Student: One aspartate on a target helix meets both a lysine and a serine from the antibody, so it makes a useful landmark. The target is a bacterial metal-binding protein: MDTSNPNGRSDDGKLPTVDPVSSDQPEIHGHEVMRMMVESGQAYDADSLQTAVIERFGVTARFCTCSASGMTAAELVVFLDQRGKLTPTDGGFTTTPDKICDH

The starting binder is an antibody Fv: VH: EVQLVESGGGVVQPGGSLRLSCVASGFTFSSHSMNWVRQAPGKGLEWVAFVSRDGKLKYYAESVRGRFTISRDDSKNTVFLQMDSLRPEDTAIYYCAKVDKTSRRFVSGYYFDHWGQGTLVTVSS VL: QSALTQPASVSGSPGQSITISCTGTTSDNVSLLFVSWYQQHPGKAPKAIIFDVNKRPSGISNRFSGSKFGNTASLTISGLQAEDEADYYCAANLNLIPGLFGGGTKVTVL

Predicted complex (target, then binder):
Amino acid sequence: MDTSNPNGRSDDGKLPTVDPVSSDQPEIHGHEVMRMMVESGQAYDADSLQTAVIERFGVTARFCTCSASGMTAAELVVFLDQRGKLTPTDGGFTTTPDKICDH
Amino acid sequence: EVQLVESGGGVVQPGGSLRLSCVASGFTFSSHSMNWVRQAPGKGLEWVAFVSRDGKLKYYAESVRGRFTISRDDSKNTVFLQMDSLRPEDTAIYYCAKVDKTSRRFVSGYYFDHWGQGTLVTVSS
Amino acid sequence: QSALTQPASVSGSPGQSITISCTGTTSDNVSLLFVSWYQQHPGKAPKAIIFDVNKRPSGISNRFSGSKFGNTASLTISGLQAEDEADYYCAANLNLIPGLFGGGTKVTVL
Repeated sequence: MDTSNPNGRSDDGKLPTVDPVSSDQPEIHGHEVMRMMVESGQAYDADSLQTAVIERFGVTARFCTCSASGMTAAELVVFLDQRGKLTPTDGGFTTTPDKICDH
Repeated sequence: EVQLVESGGGVVQPGGSLRLSCVASGFTFSSHSMNWVRQAPGKGLEWVAFVSRDGKLKYYAESVRGRFTISRDDSKNTVFLQMDSLRPEDTAIYYCAKVDKTSRRFVSGYYFDHWGQGTLVTVSS
Repeated sequence: QSALTQPASVSGSPGQSITISCTGTTSDNVSLLFVSWYQQHPGKAPKAIIFDVNKRPSGISNRFSGSKFGNTASLTISGLQAEDEADYYCAANLNLIPGLFGGGTKVTVL
């Protein structure tokens, strides 16, 4: 059991709303998501990656790469898959440091 | 045979409070996130609140943040919406909705696979 | 004020096909990666008729089909029948929450 408080996350109700948001927040580069995956050392499945991205970067976060912007977490995952940045494993998928930047 | 039954609606004055309940059956309640969706008279659907399956992650529409609180009690298969500081614009039918997941290779999507019948909340002076 | 734009109404005669559009704003980064559609008869709760762009829940007639092209999702009702007269809502995901609804389209069967 993680050490979260009994009422949910420590700042219940502080999370962003789901209303459509303007693009005034800085977008998060897909490299940051790949770095998160590498640093965790774990294999992800479709649910666990999307959840991890949301917990790290927030539910309203938008993502970009050099060639795409304004993506949701799910769209970024599809983008990374299409570019060969995700490696299948026995229990899901990972990425590797050599796929981040310059590859 | 999934069933979601809302209750607790009624008429209140502005500034009042209500607590809505939604009792679920026909599925493993603790394995699913739950949501409230409302519909003002003659208007469209508006998402209101979300609670994750373990109860630890909660999200709210901006229009209700700070006034409404979602919670769940898995021992009673029940999700709640505590509504405080009610305003006339909160007048709506409130639906309880169950989320189901669809998976593609590396990504999941979501939809509301079952809805309750709704409970009416009227906020008028 | 919906993130997704739907026409306010669409009509057709029995036996015809109609299509309801659902368009995200191109500059607002609304994703149609996972689109669902809901049917609502007057006085009734919504019912899922399409999920994941083009999949039908069990028990939904194959007269209902979904598609997506670019930033527009579409619901097509073929062989239009009187009981199809209802309101129809598209919805998109914001991450875990499938509640980014369109404004709704009233379908009238002439």

How should I read the swaps?

Tutor: All structures and binding outcomes here are computed, not measured. Numbering runs sequentially along each chain. HC and LC mark the antibody's heavy and light chains, while unprefixed residues, like that aspartate, D47, are the target's. Each design is compared with the parent, the best design so far.

Student: Would HC L57→H/LC L94→E lose grip on the target?

Tutor: No, its predicted grip is about the same, so the parent stays. LC E94 keeps the leucine's contact with V18 and adds a salt bridge to R62, with no net benefit. Neither side chain at HC 57 touches the target steadily.

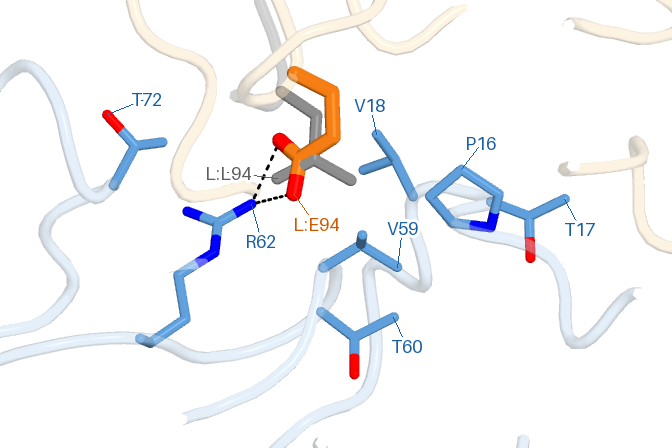
LC L94→E near V18 and R62, with the old side chain gray, the new one orange and target residues blue. These views use one predicted model apiece and draw its polar contacts as dashes; a bond that most other predictions lack is treated as absent in the text.

Student: Is HC L57→M/LC L100→V likely to harm binding?

Tutor: No, it is predicted to be roughly neutral, and is set aside. In CDR-H2, the methionine reaches T51 and E55, while the shorter valine in CDR-L3 loses V18. Gain and loss may cancel.

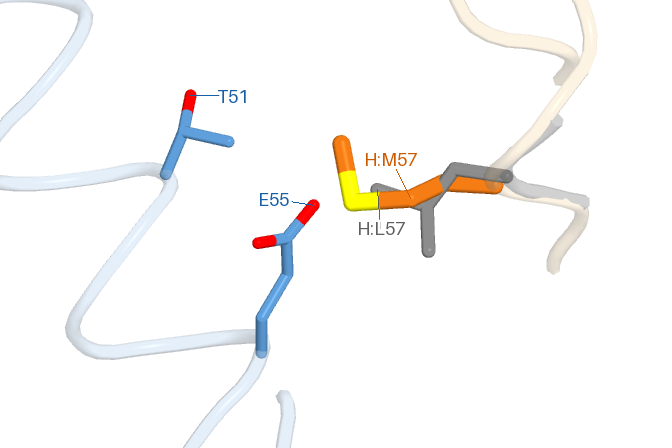
HC L57→M beside T51 and E55, with the old binder laid onto the new pose.

Student: Is HC K58→F/LC L94→P a stronger binder than the parent?

Tutor: No, it is predicted to be far weaker, with no reliable placement on the target. Phenylalanine cannot make HC K58's hydrogen bond to the N7 backbone, and proline may distort CDR-L3 where it meets V18. Either could be responsible.

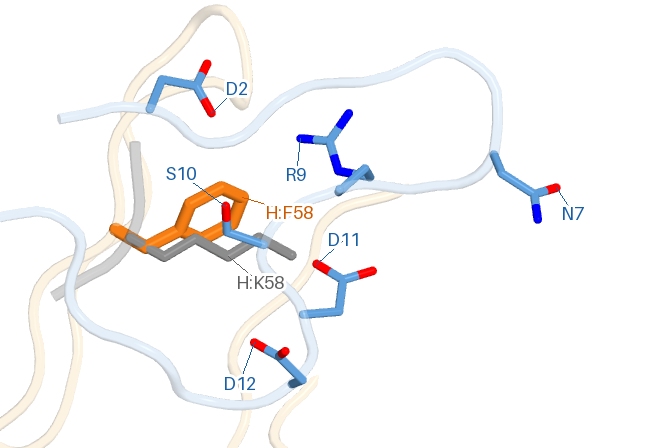
HC K58→F near N7, R9 and D11.

Student: Where does HC K56→E/HC Y59→M stand?

Tutor: Behind the parent in the prediction, and its binding mode is uncertain. HC Y59 rests against V59 in the parent, while HC K56 has no steady partner. The added negative charge might suit this acidic target poorly, but the swaps cannot be separated.

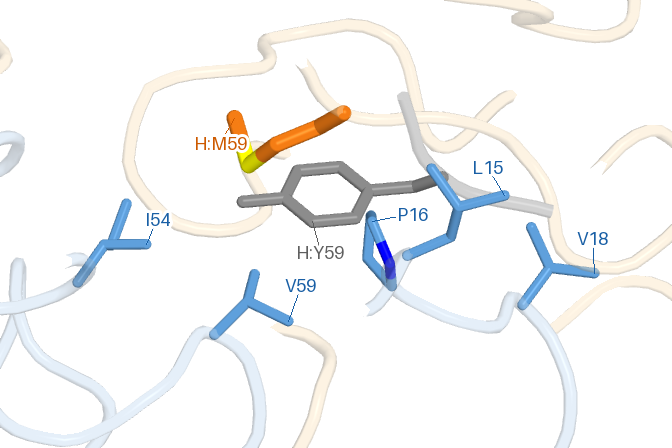
HC Y59→M near I54 and V59.

Student: Does HC R104→Y/HC V107→W gain or lose affinity?

Tutor: It loses a great deal of predicted affinity, and no dependable pose emerges. HC V107, in CDR-H3, fits against A74, V77 and V78 on a helix, where tryptophan is plausibly too bulky. HC R104 has no regular contact, though its swap may contribute.

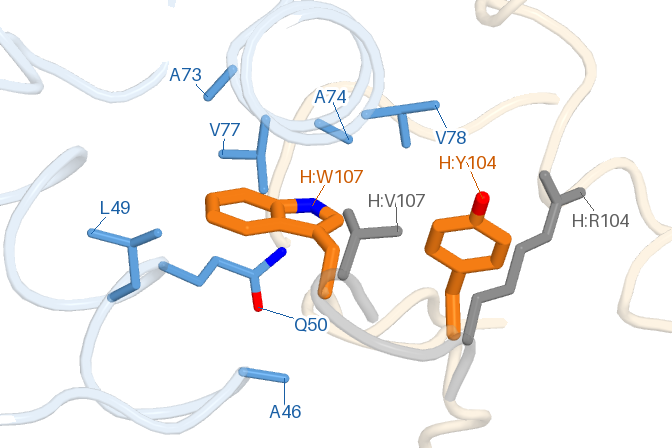
HC V107→W and HC R104→Y near A74, V77 and V78.

Student: Would HC Y110→D/LC L33→S lose its hold?

Tutor: Yes, its predicted hold loosens, leaving the pose in doubt. Serine offers little to replace LC L33's packing against A74 and E75. HC Y110 only grazes D47 and Q50, but an aspartate there could repel D47.

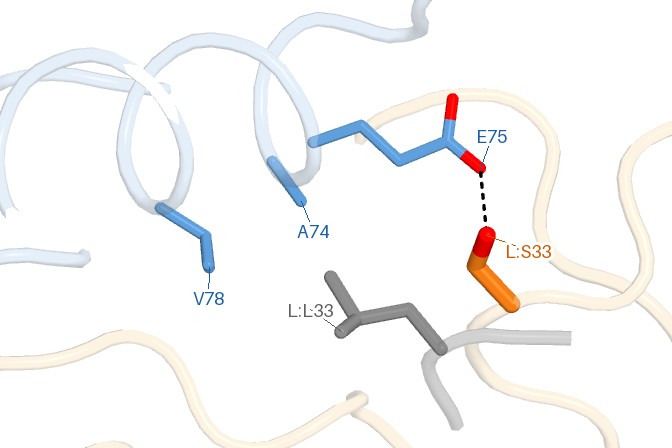
LC L33→S beside A74, E75 and V78.

Student: Is HC S108→A likely to be harmful?

Tutor: No, it is predicted to be highly beneficial, and becomes the parent. The serine's hydrogen bond to D47 goes, but alanine nestles against A46 and D47 and keeps the backbone hydrogen bond to Q50. The pose shifts, letting HC R53 form a salt bridge with D47 and LC L96 meet Q50, although HC D54 moves near the like-charged E55. Losing the hydroxyl probably lets the helix seat better, with a positive partner serving D47 instead.

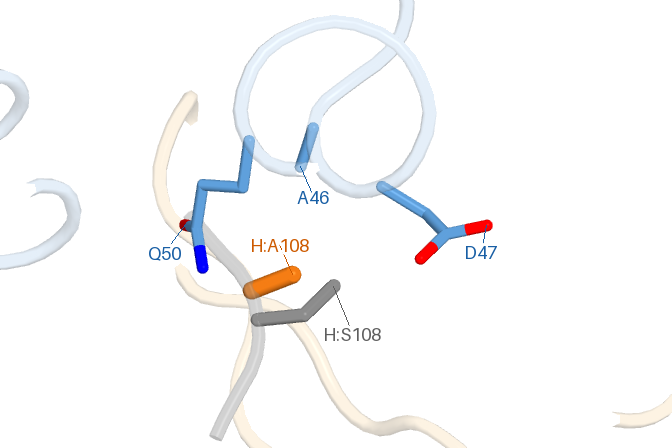
HC S108→A beside A46, D47 and Q50.

Student: Does HC D54→T/HC Y59→K bind more strongly?

Tutor: No, the two are predicted to be about equivalent, so the parent stands. Threonine removes the like-charge pairing with E55. Lysine keeps the tyrosine's contact with V59 but loses I54, which HC L57 picks up.

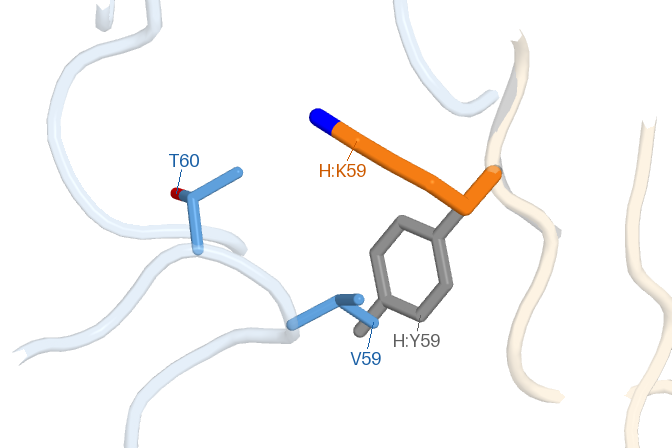
HC Y59→K near V59 and T60, with the old binder laid onto the new pose.

Student: Where does HC F106→W/LC S31→N fall relative to the parent?

Tutor: Far behind in predicted binding. HC F106 lies among D81, L86, P88 and F93; tryptophan reaches G92 but loses L86, perhaps because it is too large to sit as deeply. LC N31 still touches E75, but hydrogen-bonds to T72 instead. Both changes could cost something.

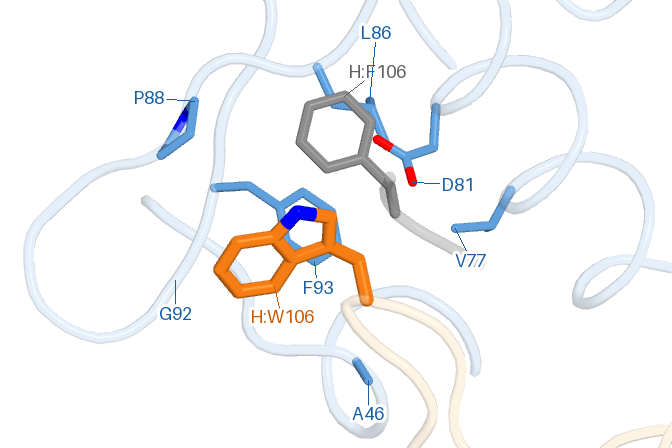
HC F106→W among D81, L86, P88, G92 and F93.

Student: Does LC N29→V/LC V30→I gain or lose affinity?

Tutor: Neither; predicted affinity is roughly conserved, and the swaps are not kept. LC N29 by now only brushes the loops around R62, and the valine makes a backbone hydrogen bond to R62, which needs no particular side chain. LC 30 has no lasting contact either way.

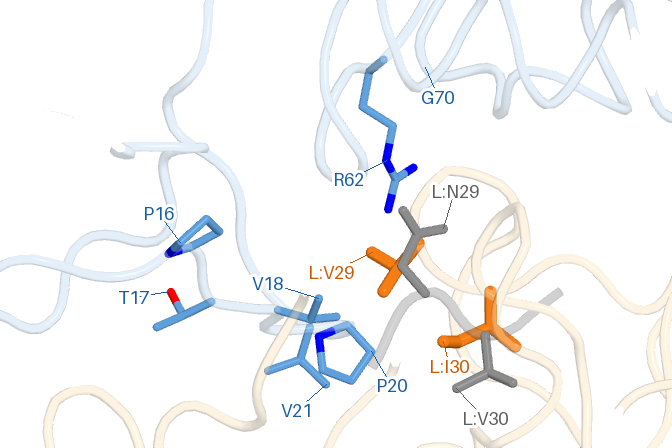
LC N29→V and LC V30→I near P16, R62 and G70.

Student: Would HC L57→V weaken the grip?

Tutor: Yes, the modelled grip loosens. Both side chains lie against E55, so the contacts do not explain it. The shorter, beta-branched valine may fit less well as the pose shifts.

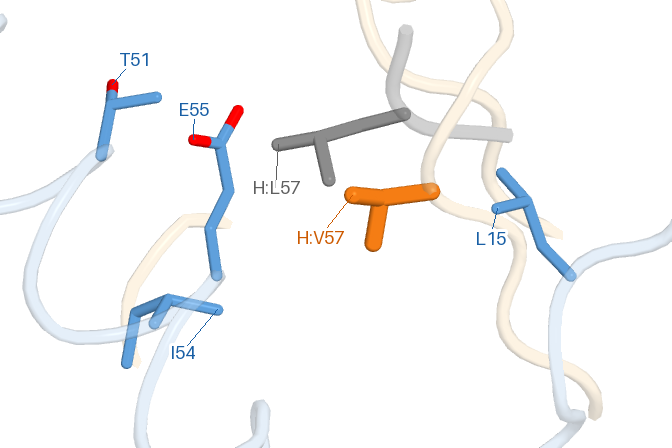
HC L57→V near T51, I54 and E55.

Student: Is LC N95→D/LC L100→I likely to hurt binding?

Tutor: Yes, it is predicted to be very harmful. LC N95 touches I54 and V59 and hydrogen-bonds to the V59 backbone. Aspartate, which cannot donate that way to a carbonyl, bonds instead to the backbone of A73 and A74. The pose moves, and HC K101 loses its salt bridge to D47. LC 100 stays out of steady contact, so the aspartate is the likelier cause.

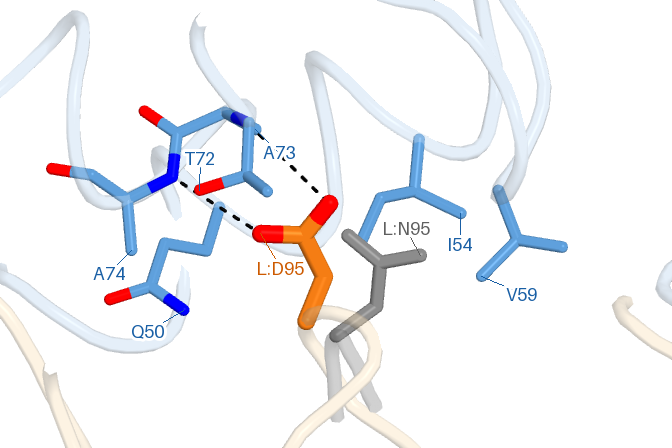
LC N95→D among I54, V59, A73 and A74.

Student: Is HC F106→Y/LC L94→N a stronger binder?

Tutor: Yes, it is predicted to be stronger, and both swaps carry forward. Tyrosine keeps D81, L86 and F93 while giving up P88. LC N94 exchanges the leucine's packing on V18 for a hydrogen bond to R62, and neighbouring LC N95 gains one to the A73 backbone. A neutral amide may suit this polar edge, but the credit cannot be divided.

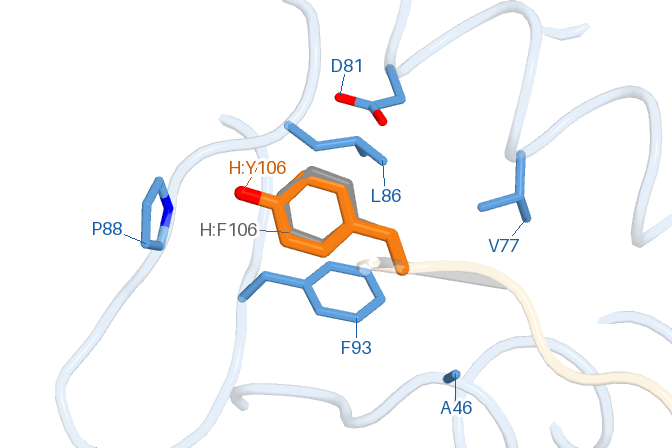
HC F106→Y among D81, L86, P88 and F93.

Student: Where does HC R105→T/HC A108→S stand?

Tutor: Far behind, by prediction, and without a trustworthy pose. Threonine cannot make HC R105's salt bridge to D81, and serine puts the hydroxyl back beside A46 and D47. That reverses an earlier gain, so the loss need not come from HC 105 alone.

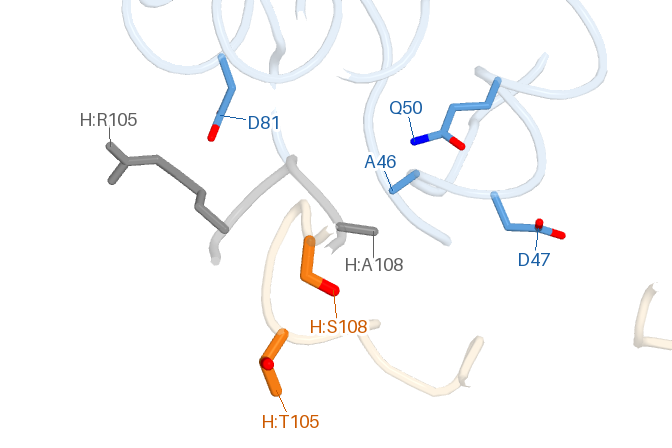
HC A108→S and HC R105→T near A46, D47, Q50 and D81.

Student: Does HC Y59→P/LC I97→M gain or lose affinity?

Tutor: It gains predicted affinity and becomes the parent. Proline keeps V59 but drops the tyrosine's contact with I54. Methionine only skims V59, which the isoleucine lies against, while HC L57 now reaches it. Proline might steady CDR-H2, but the contacts give no clear reason, and neither swap is isolated.

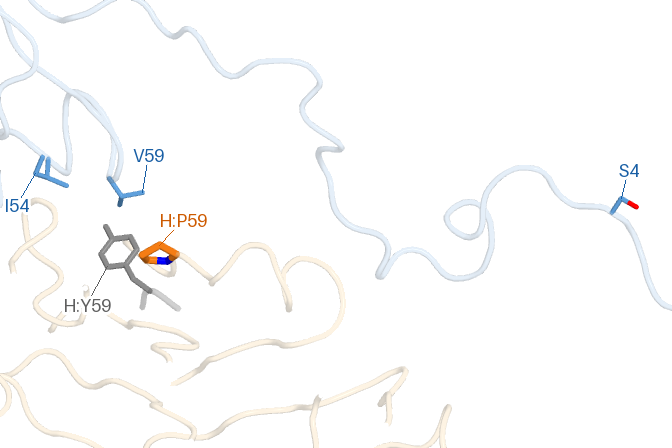
HC Y59→P near I54 and V59.

Student: Would HC A108→S/LC L96→Y lose grip?

Tutor: Yes, its predicted grip loosens greatly. Serine regains its hydrogen bond to D47 while HC R53 loses its salt bridge there, undoing the earlier rearrangement. LC L96 fits along Q50, T51 and I54, whereas tyrosine keeps only I54, so it may add to the damage.

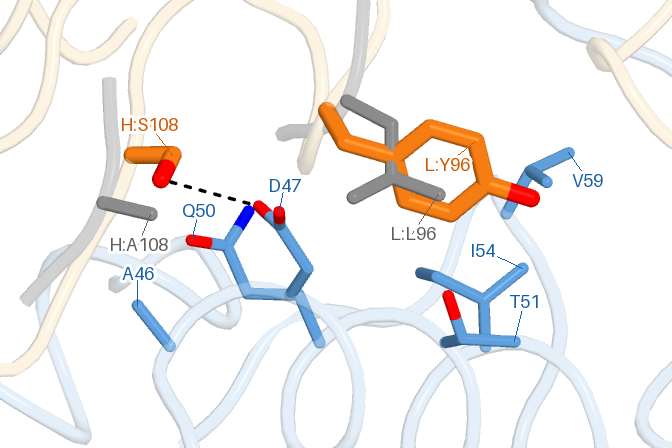
HC A108→S and LC L96→Y along A46, D47, Q50, T51 and I54.

Student: Is HC R105→E/LC N29→V likely to be harmful?

Tutor: Yes, severely so in the prediction, with no convincing pose. Glutamate would face D81 with a like charge where arginine forms a salt bridge. LC N29 has only glancing contact with R62 and G70, and valine is tolerated there in an earlier design, so the charge reversal is the likelier cause.

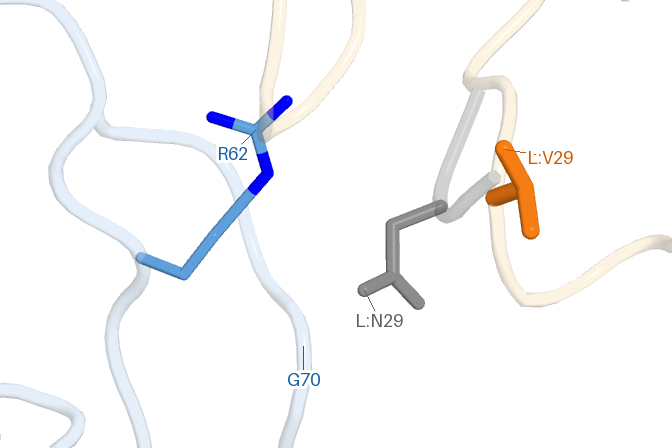
LC N29→V near R62 and G70, with the variant laid onto the earlier design's pose.

Student: Is HC R105→K stronger than the parent?

Tutor: No, it is predicted to be about equivalent, so arginine stays. Lysine preserves both the packing and the salt bridge with D81, suggesting that a long, positive side chain is what matters.

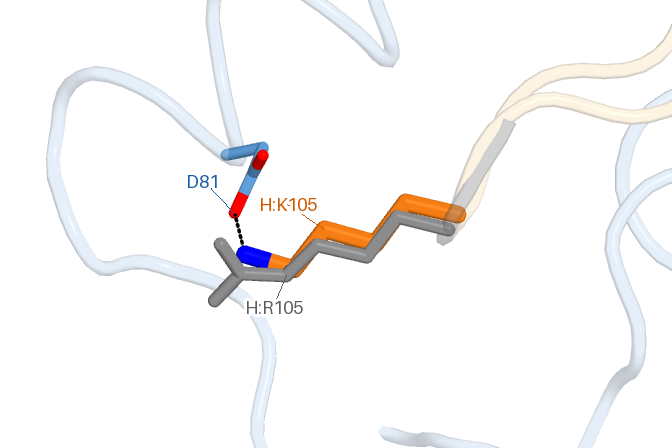
HC R105→K beside D81.

Student: Which design is best overall?

Tutor: The one carrying HC Y59→P/HC F106→Y/HC S108→A/LC L94→N/LC I97→M. It is predicted to bind far better than the start, with a confidently modelled interface. Its sequence is: VH: EVQLVESGGGVVQPGGSLRLSCVASGFTFSSHSMNWVRQAPGKGLEWVAFVSRDGKLKPYAESVRGRFTISRDDSKNTVFLQMDSLRPEDTAIYYCAKVDKTSRRYVAGYYFDHWGQGTLVTVSS VL: QSALTQPASVSGSPGQSITISCTGTTSDNVSLLFVSWYQQHPGKAPKAIIFDVNKRPSGISNRFSGSKFGNTASLTISGLQAEDEADYYCAANNNLMPGLFGGGTKVTVL

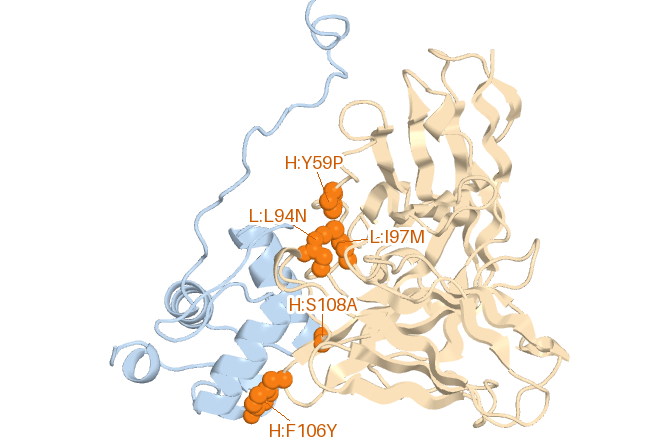
The final complex, with the target pale blue, the binder pale orange and side chains that differ from the start as orange spheres.

Student: So what does this target want from a binder?

Tutor: The predictions favor positive partners for its helical aspartates: HC R53 and HC K101 at D47, and arginine or lysine at HC 105 for D81. The clearest single gain is alanine at HC 108, against A46 and D47. Modest hydrophobic side chains cover the helices, with HC V107 on A74, V77 and V78, LC L33 alongside, and LC L96 on Q50, T51 and I54. Tyrosine or phenylalanine at HC 106 suits the patch at L86 and F93, and HC L57 and HC P59 cover V59. Neutral polar groups complete the interface: LC N94 at R62, LC N95 at the target's backbone and LC S31 at E75.

The predictions argue against serine at HC 108 and valine at HC 57. Less directly, since these come in paired swaps, they disfavor tryptophan at HC 106 or HC 107, tyrosine at LC 96, and acidic side chains at HC 105 or LC 95.